# Recognizing a Helical Face of an N-Acetyltransferase Family Protein

The target, an N-acetyltransferase family protein, presented a largely helical surface on which leucine, alanine and proline lay among acidic and basic side chains. Such a site poses a problem of balance: a binder must cover nonpolar surface without leaving nearby charges cut off from both water and partners. Here a 92-residue minibinder met it mainly with β-strands.

Target sequence: MTSTTVSATTPSAGTRKPFTLRDATPADVPAIHAIYAHHVLHGRASFEETPPSLDEMQLRFAEVHRKGLPYLVAVRDGEVLGYAYASSYRARSAYRFAIEDSIYIDHRRVGEGLGQALLAELVARCETGPWRQMVAVIACTAGGEGAGSLAVHERLGFRTVGRLEAVGFKHGQWIDTVLMQRVLGVGATTLPA

Starting binder sequence: GRRKFDARIKSRERFAREALKVLREMFPEYEPDIVRKPDWIFLRWWNPETDSKVFVIAYRDGDTNYVLVLLVRIPDEDVEEFIERMRELARR

Modelled complex:
């Protein structure tokens, strides 16, 4: 079993320490939980309104691995800065070749290229699996939430395939979801085995 | 609904092998799934008819090995027996 290490720097006047990417382990789940809980309580990217317990996060973590799906963290100086994983797009068995990405960055670390690096590695990992399509479901508001995620996904080969208007409501605002999609591997050009 | 046990353990592989035997003994209708990674081993028993689950996650954090056991929709008597079996394994 291997961990992938990726160092990233920005071409700015101020130099940032590089971060690395690796597989998440059960020891990372408390930090992952803390990042997610902040977004649940204070943002609109997640449609959960109450943070799940640490135990529930452990179960979710375990289920990703049972399905053979990747779960990644970005780390600097021993600190988890963000995470990404893939999950089944939908539960019914005919969807078994479609997956959905999820990416969350520590709110104090936005603008450092973490989302793009995590998504790029997640896509690369999923390209080696049996999946044929990756979907992103991005919460977007009139105030501009979601724009960064849309841009990152576009740079990594996703295209917008639809917008569901006002399907969420959180923190006093209606929220749209924008659906984006990209092909994995050979896509629909062959039938699966 | 959910029950939990965690402990320090001496060996991830030995714990996982023994826990697998206990899963097969106590819950024989379905074979557990096994995932092995460099720093952790994950066992999952799943009854799809009842959506009952037993998870055993043996992992390393720093220089110490740990186990996390989670049980979902398992009858109380079986929860108590399984956790006691896991606690005994953790002492070995």
């Amino acid at each position: 079993m291997t961990s992938t290490t990726v160092s990233a720097t920005t071409p700015s006047a101020g130099t940032r320490k590089p971060f690395t990417l690796r597989d998440a382990t059960p020891a990372d789940v408390p930090a992952i939980h803390a990042i997610y809980a902040h977004h649940v309580l204070h943002g609109r990217a997640s449609f959960e309104e109450t943070p799940p317990s640490l135990d529930e996060m452990q179960l979710r973590f375990a289920e990703v691995h049972r399905k053979g799906l990747p779960y990644l963290v970005a780390v600097r100086d021993g600190e988890v800065l963000g995470y990404a994983y893939a999950s089944s797009y939908r539960a019914r068995s005919a969807y078994r070749f479609a997956i959905e990405d999820s990416i969350y960055i520590d709110h104090r670390r936005v603008g450092e290229g973490l989302g793009q690096a995590l998504l790029a590695e997640l896509v690369a990992r999923c390209e080696t699996g049996p999946w044929r399509q990756m979907v992103a479901v991005i919460a977007c508001t009139a105030g501009g939430e979601g724009a960064g995620s849309l841009a990152v996904h576009e740079r990594l080969g996703f295209r917008t395939v639809g917008r569901l208007e006002a399907v969420g409501f959180k923190h006093g605002q209606w929220i749209d979801t924008v659906l984006m999609q990209r092909v994995l591997g050979v896509g629909a050009t062959t039938l699966p085995a | 609904g959910r029950r939990k046990f965690d402990a320090r353990i001496k060996s991830r592989e030995r714990f996982a092998r023994e826990a697998l035997k206990v899963l097969r003994e106590m819950f024989p209708e379905y074979e557990p799934d096994i995932v092995r990674k460099p720093d952790w081993i994950f066992l999952r028993w799943w009854n799809p008819e009842t959506d009952s689950k037993v998870f055993v996650i043996a992992y390393r954090d720093g220089d110490t090995n740990y186990v996390l056991v989670l049980l979902v929709r398992i009858p109380d008597e079986d929860v108590e027996e399984f956790i006691e079996r896991m606690r005994e394994l953790a002492r070995r």

All structures and binding effects described here came from computation rather than measurement. Each trial mutated the running best, which was initially the starting binder.

## 1. F55H

With F55H in this binder, predicted binding went down. On the binder's fourth strand, Phe55 had rested against the target's Leu59, Ala62 and Glu63. Histidine kept only Leu59, and binder Phe42 also lost contact with target Arg66. The smaller, more polar ring probably left this patch poorly covered, and it was not kept.

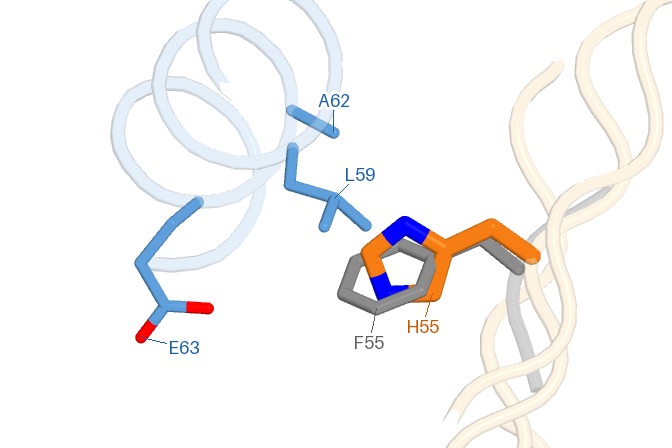
F55H near target Leu59, Ala62 and Glu63, with the old side chain gray, the new one orange and target residues blue. Only one of the repeated predictions is pictured each time, with dashes for its possible hydrogen bonds; the text counts only contacts that most of the models share.

## 2. V35S and L68M

In predicted binding, V35S with L68M was a step backward from the running best. Binder Val35, on the second strand, had grazed target His65 and Arg66, whereas serine made no lasting contact. On the fifth strand, methionine retained Leu68's contact with target Gln58 and also reached Pro26.

Elsewhere, binder Lys4 gained a hydrogen bond to Gln58, but binder Trp40 and Leu70 lost their packing against target Thr25 and Leu59, respectively. The losses may have outweighed the gains, though neither mutation could be blamed alone.

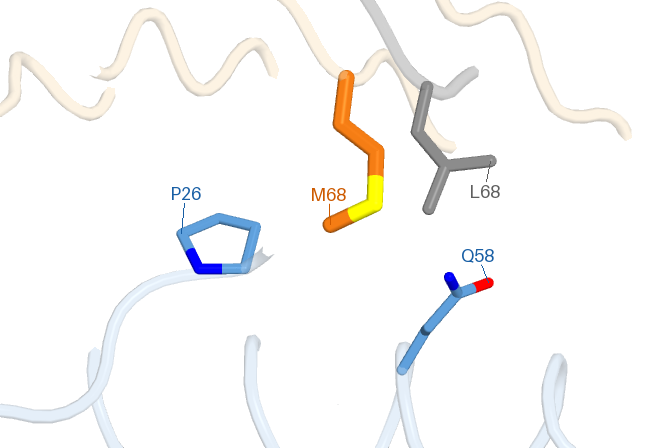
L68M beside target Pro26 and Gln58.

## 3. K37W and L68M

The short version for K37W with L68M was much worse predicted binding. Binder Lys37, on the second strand, had only brushed target His65, while binder Leu68 lay against Gln58. The variant could not be placed reliably on the target, so no new contacts were available to explain the decline.

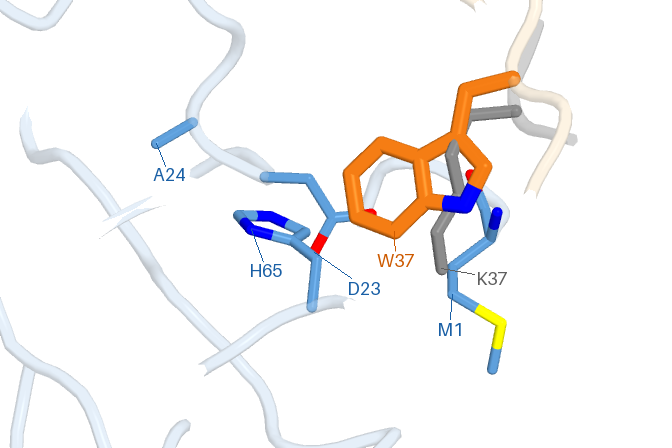
K37W with target Met1, Asp23, Ala24 and His65.

## 4. K4L and K53R

On this prediction, K4L with K53R made binding far weaker. Binder Lys4, on the first strand, had formed a salt bridge with target Asp55, and binder Lys53, on the fourth, another with Glu63. No dependable pose emerged. Leucine removes a charge that arginine preserves, which made K4L the more natural suspect, without proving it responsible.

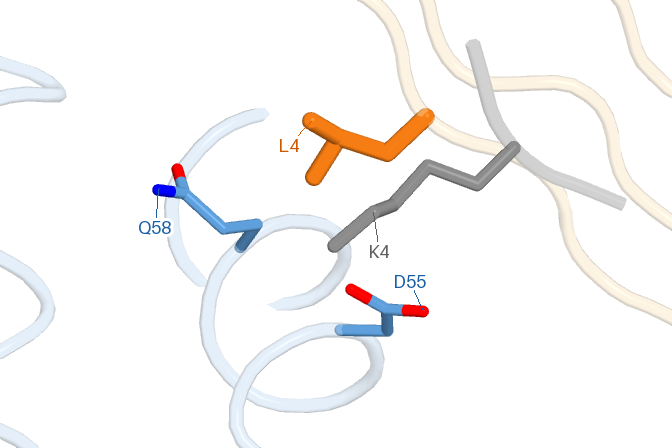
K4L beside target Asp55 and Gln58.

## 5. I57V and L68S

Applied to the running best, I57V with L68S strongly disfavored modelled binding. Binder Ile57, on the fourth strand, had covered target Pro26, and binder Leu68 had covered Gln58. Shortening both plausibly removed too much nonpolar surface, although the resulting complex was too uncertain to confirm this.

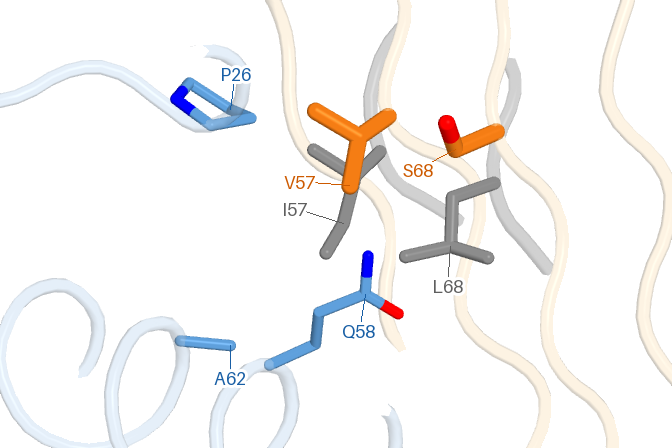
I57V and L68S with target Pro26, Gln58 and Ala62.

## 6. P38L and K53N

For P38L with K53N, the computed effect on binding was unfavorable. Pro38 lay in a binder loop without steady target contact, whereas binder Lys53 had paired with target Glu63. Neutral asparagine cannot form that salt bridge, which may have contributed, but the variant's position on the target was unresolved.

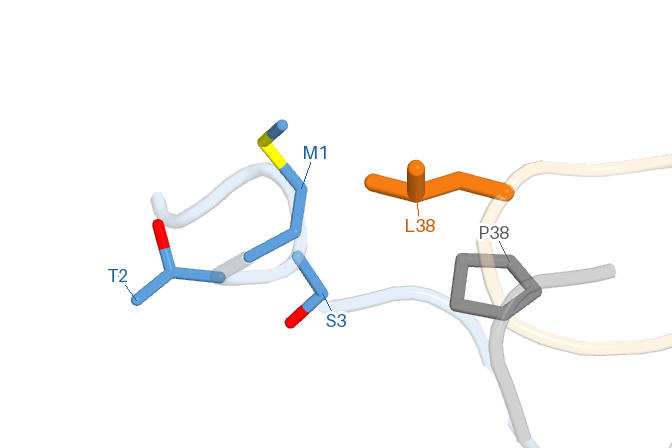
P38L with target Met1, Thr2 and Ser3.

## 7. R60H and L68Y

When R60H and L68Y were made together, predicted binding fell. Binder Arg60, on the fourth strand, had scarcely reached target Ala27. Tyrosine may have been too bulky where binder Leu68 met target Gln58, but without a trustworthy pose this remained conjecture.

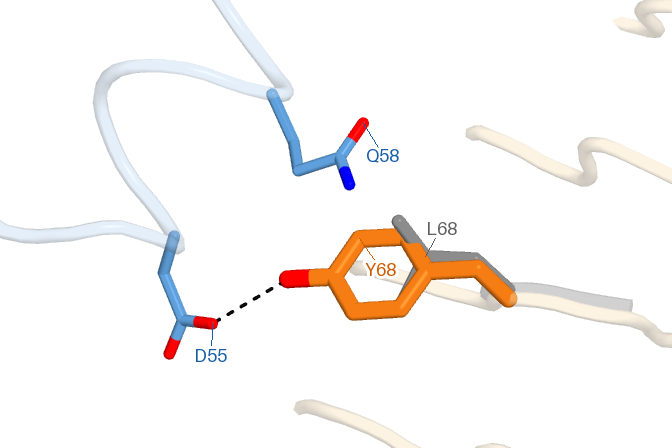
L68Y near target Asp55 and Gln58.

## 8. K4H

In terms of computed binding, K4H was a long step backward from the running best. Binder Lys4 had offered target Asp55 both packing and an opposite charge. Histidine is shorter and mostly uncharged at neutral pH. Although no reliable complex was obtained, this single mutation suggested that lysine's reach and charge mattered, consistent with trial 4.

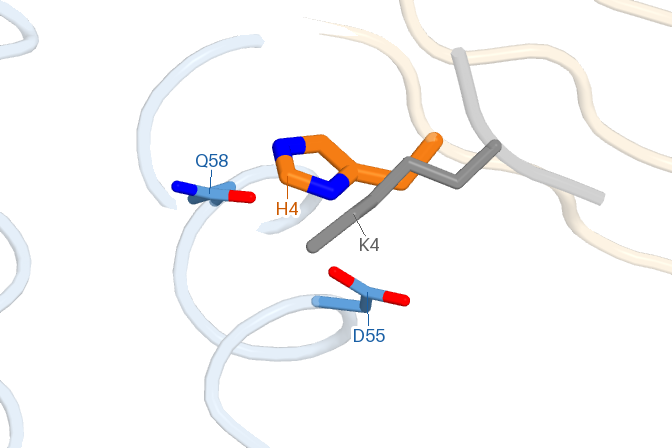
K4H beside target Asp55 and Gln58.

## 9. P38L and L70Y

In short, P38L with L70Y was expected to bind much worse. On the binder's fifth strand, Leu70 had made a nonpolar contact with target Leu59. Tyrosine might have crowded it, or losing proline might have loosened the binder loop. The uncertain pose could not distinguish these explanations.

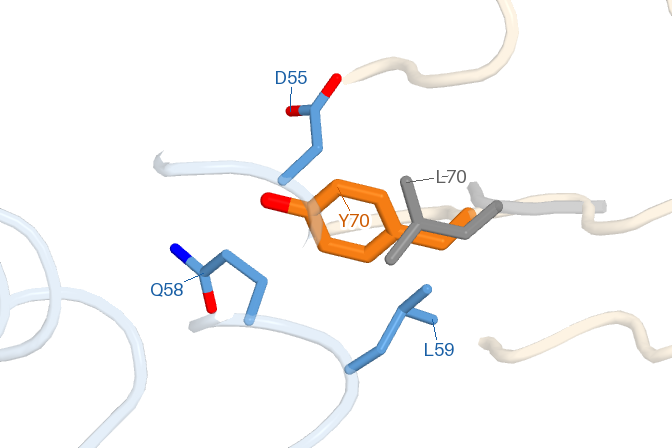
L70Y with target Asp55, Gln58 and Leu59.

## 10. P38W and F42W

By this prediction, P38W with F42W weakened binding greatly. Phe42, on the binder's third strand, had lain against target Ala62 and Arg66. A larger indole may have fitted poorly there, but the loop changed too, and no convincing binding geometry was found.

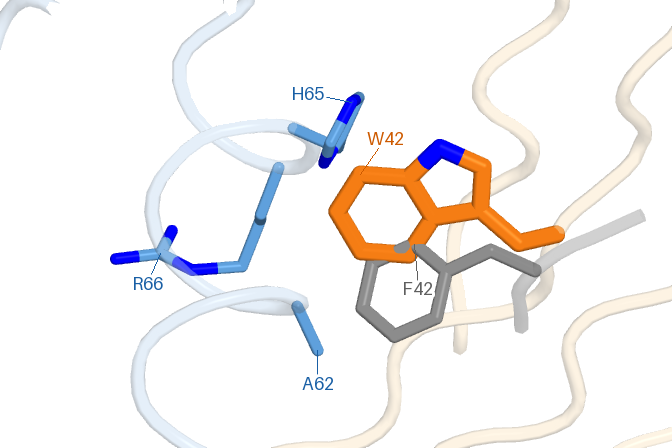
F42W near target Ala62, His65 and Arg66.

## 11. D61E

Introduced into the running best, D61E heavily disfavored predicted binding. Binder Asp61, on the fourth strand, had sat against target Ala27. Glutamate kept the charge and added only a methylene group, yet the variant had no well-defined pose. The contacts did not explain so large an effect. The starting binder remained the running best.

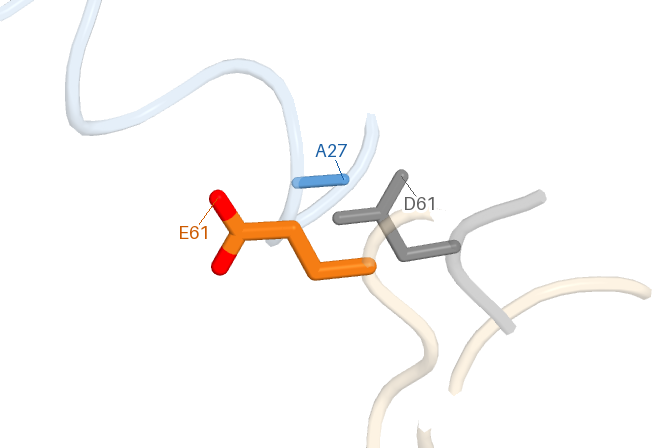
D61E beside target Ala27.

## 12. R2I

For R2I, the modelled effect on binding was favorable. Arg2, in a binder loop, had formed a salt bridge with target Glu56 and touched Leu59. Isoleucine gave up the bridge but packed against Asp55, Glu56 and Leu59. Exposed ion pairs compete with water, so covering the carbon portions of these residues was probably worth more. This variant became the running best.

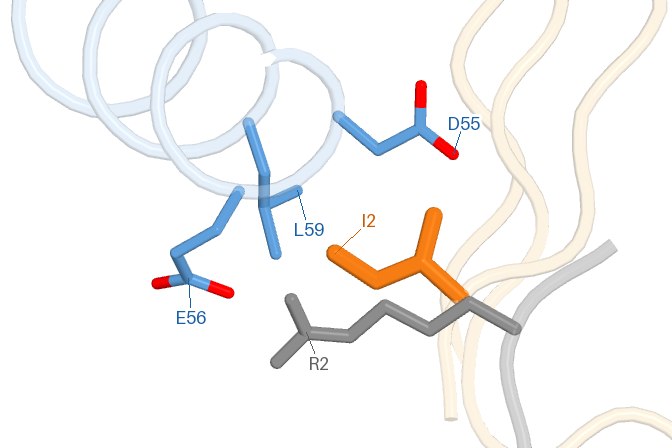
R2I with target Asp55, Glu56 and Leu59.

## 13. P38W and F55H

With P38W and F55H in this binder, predicted binding dropped sharply. The pair replaced the binder's loop proline and the phenyl ring that had covered target Leu59, Ala62 and Glu63, and it yielded no credible pose. The result echoed trial 1, though histidine's share could not be separated. Neither mutation was kept.

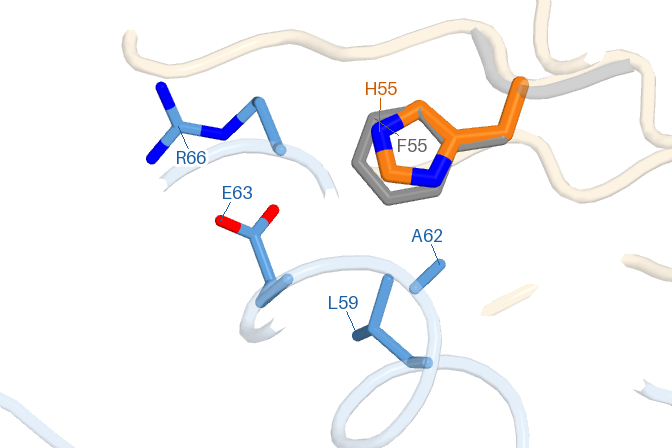
F55H, with the variant laid onto the earlier design's pose, near target Leu59, Ala62, Glu63 and Arg66.

## 14. D6E and F42L

In predicted binding, D6E with F42L was a large improvement over the running best. Binder position 6, on the first strand, made no persistent target contact before or after. Binder Leu42 kept phenylalanine's contacts with target Ala62 and Arg66 and added His65, while binder Lys4 gained a hydrogen bond to target Gln58.

The smaller, branched leucine may have let the sheet settle better against the helix, although an indirect contribution from D6E could not be excluded. Both mutations were carried forward.

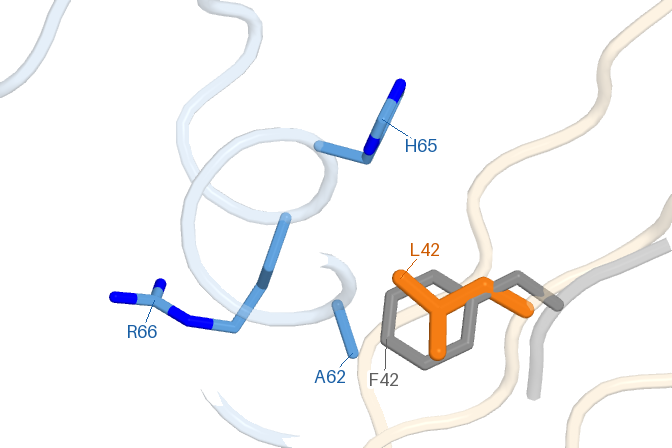
F42L beside target Ala62, His65 and Arg66.

## 15. R44F and F55V

The short version for R44F with F55V was better expected binding. Arg44, on the binder's third strand, had formed a salt bridge with target Glu63 but also pressed against the like-charged Arg66. Phenylalanine removed both the bridge and the repulsion, and it spread across target Leu59, Ala62, Glu63 and Arg66. Binder Val55 only skimmed Leu59 and Ala62, and binder Leu42 lost its contact with Arg66.

The new ring apparently took over the patch that binder Phe55 had covered, which could explain why a smaller residue at position 55 was tolerated here. Neither mutation was tested alone, and both were kept.

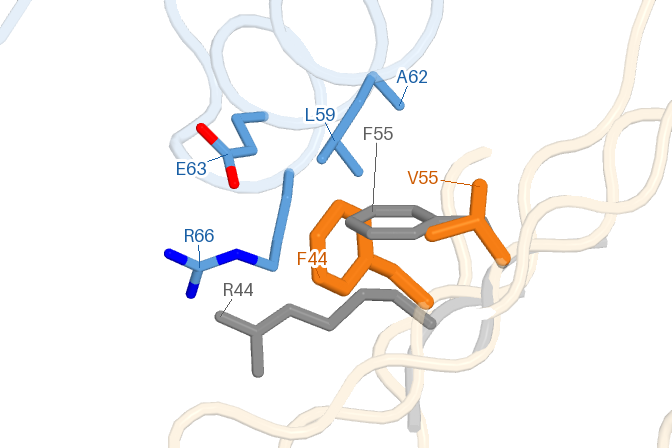
R44F and F55V with target Leu59, Ala62, Glu63 and Arg66.

## What the target wanted from a binder

The best design overall came from trial 15 and carried R2I, D6E, F42L, R44F and F55V. Its predicted binding was far better than that of the starting binder, and its interface was modelled with confidence.

Final binder sequence: GIRKFEARIKSRERFAREALKVLREMFPEYEPDIVRKPDWILLFWWNPETDSKVVVIAYRDGDTNYVLVLLVRIPDEDVEEFIERMRELARR

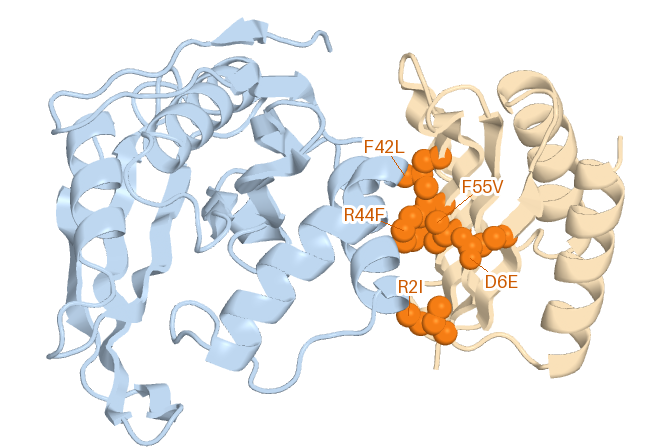
The final complex, with the target pale blue, the binder pale orange and side chains that differ from the start as orange spheres.

The predictions favored nonpolar cover along the target helix from Asp55 to Arg66. The binder supplied it with branched aliphatic residues at positions 2 and 42 and a phenyl ring over target Leu59, Ala62 and Glu63, best provided by Phe44 together with Val55.

They also favored a long, positive side chain at binder position 4, where lysine engaged target Asp55 and Gln58. Binder Lys53 and Asp33 formed further salt bridges with target Glu63 and Arg66, respectively. Binder Trp40, Ile57, Tyr59 and Asp61 covered the region around target Pro26 and Ala27, while binder Leu68 and Leu70 covered Gln58 and Leu59. Of these binder residues, Asp33, Trp40 and Tyr59 were never varied.

The predictions disfavored histidine at binder positions 4 and 55 and glutamate at 61. Every variant that replaced binder Pro38, Lys53, Leu68 or Leu70 also fared worse, though always alongside another mutation, so the case for preserving each was less direct.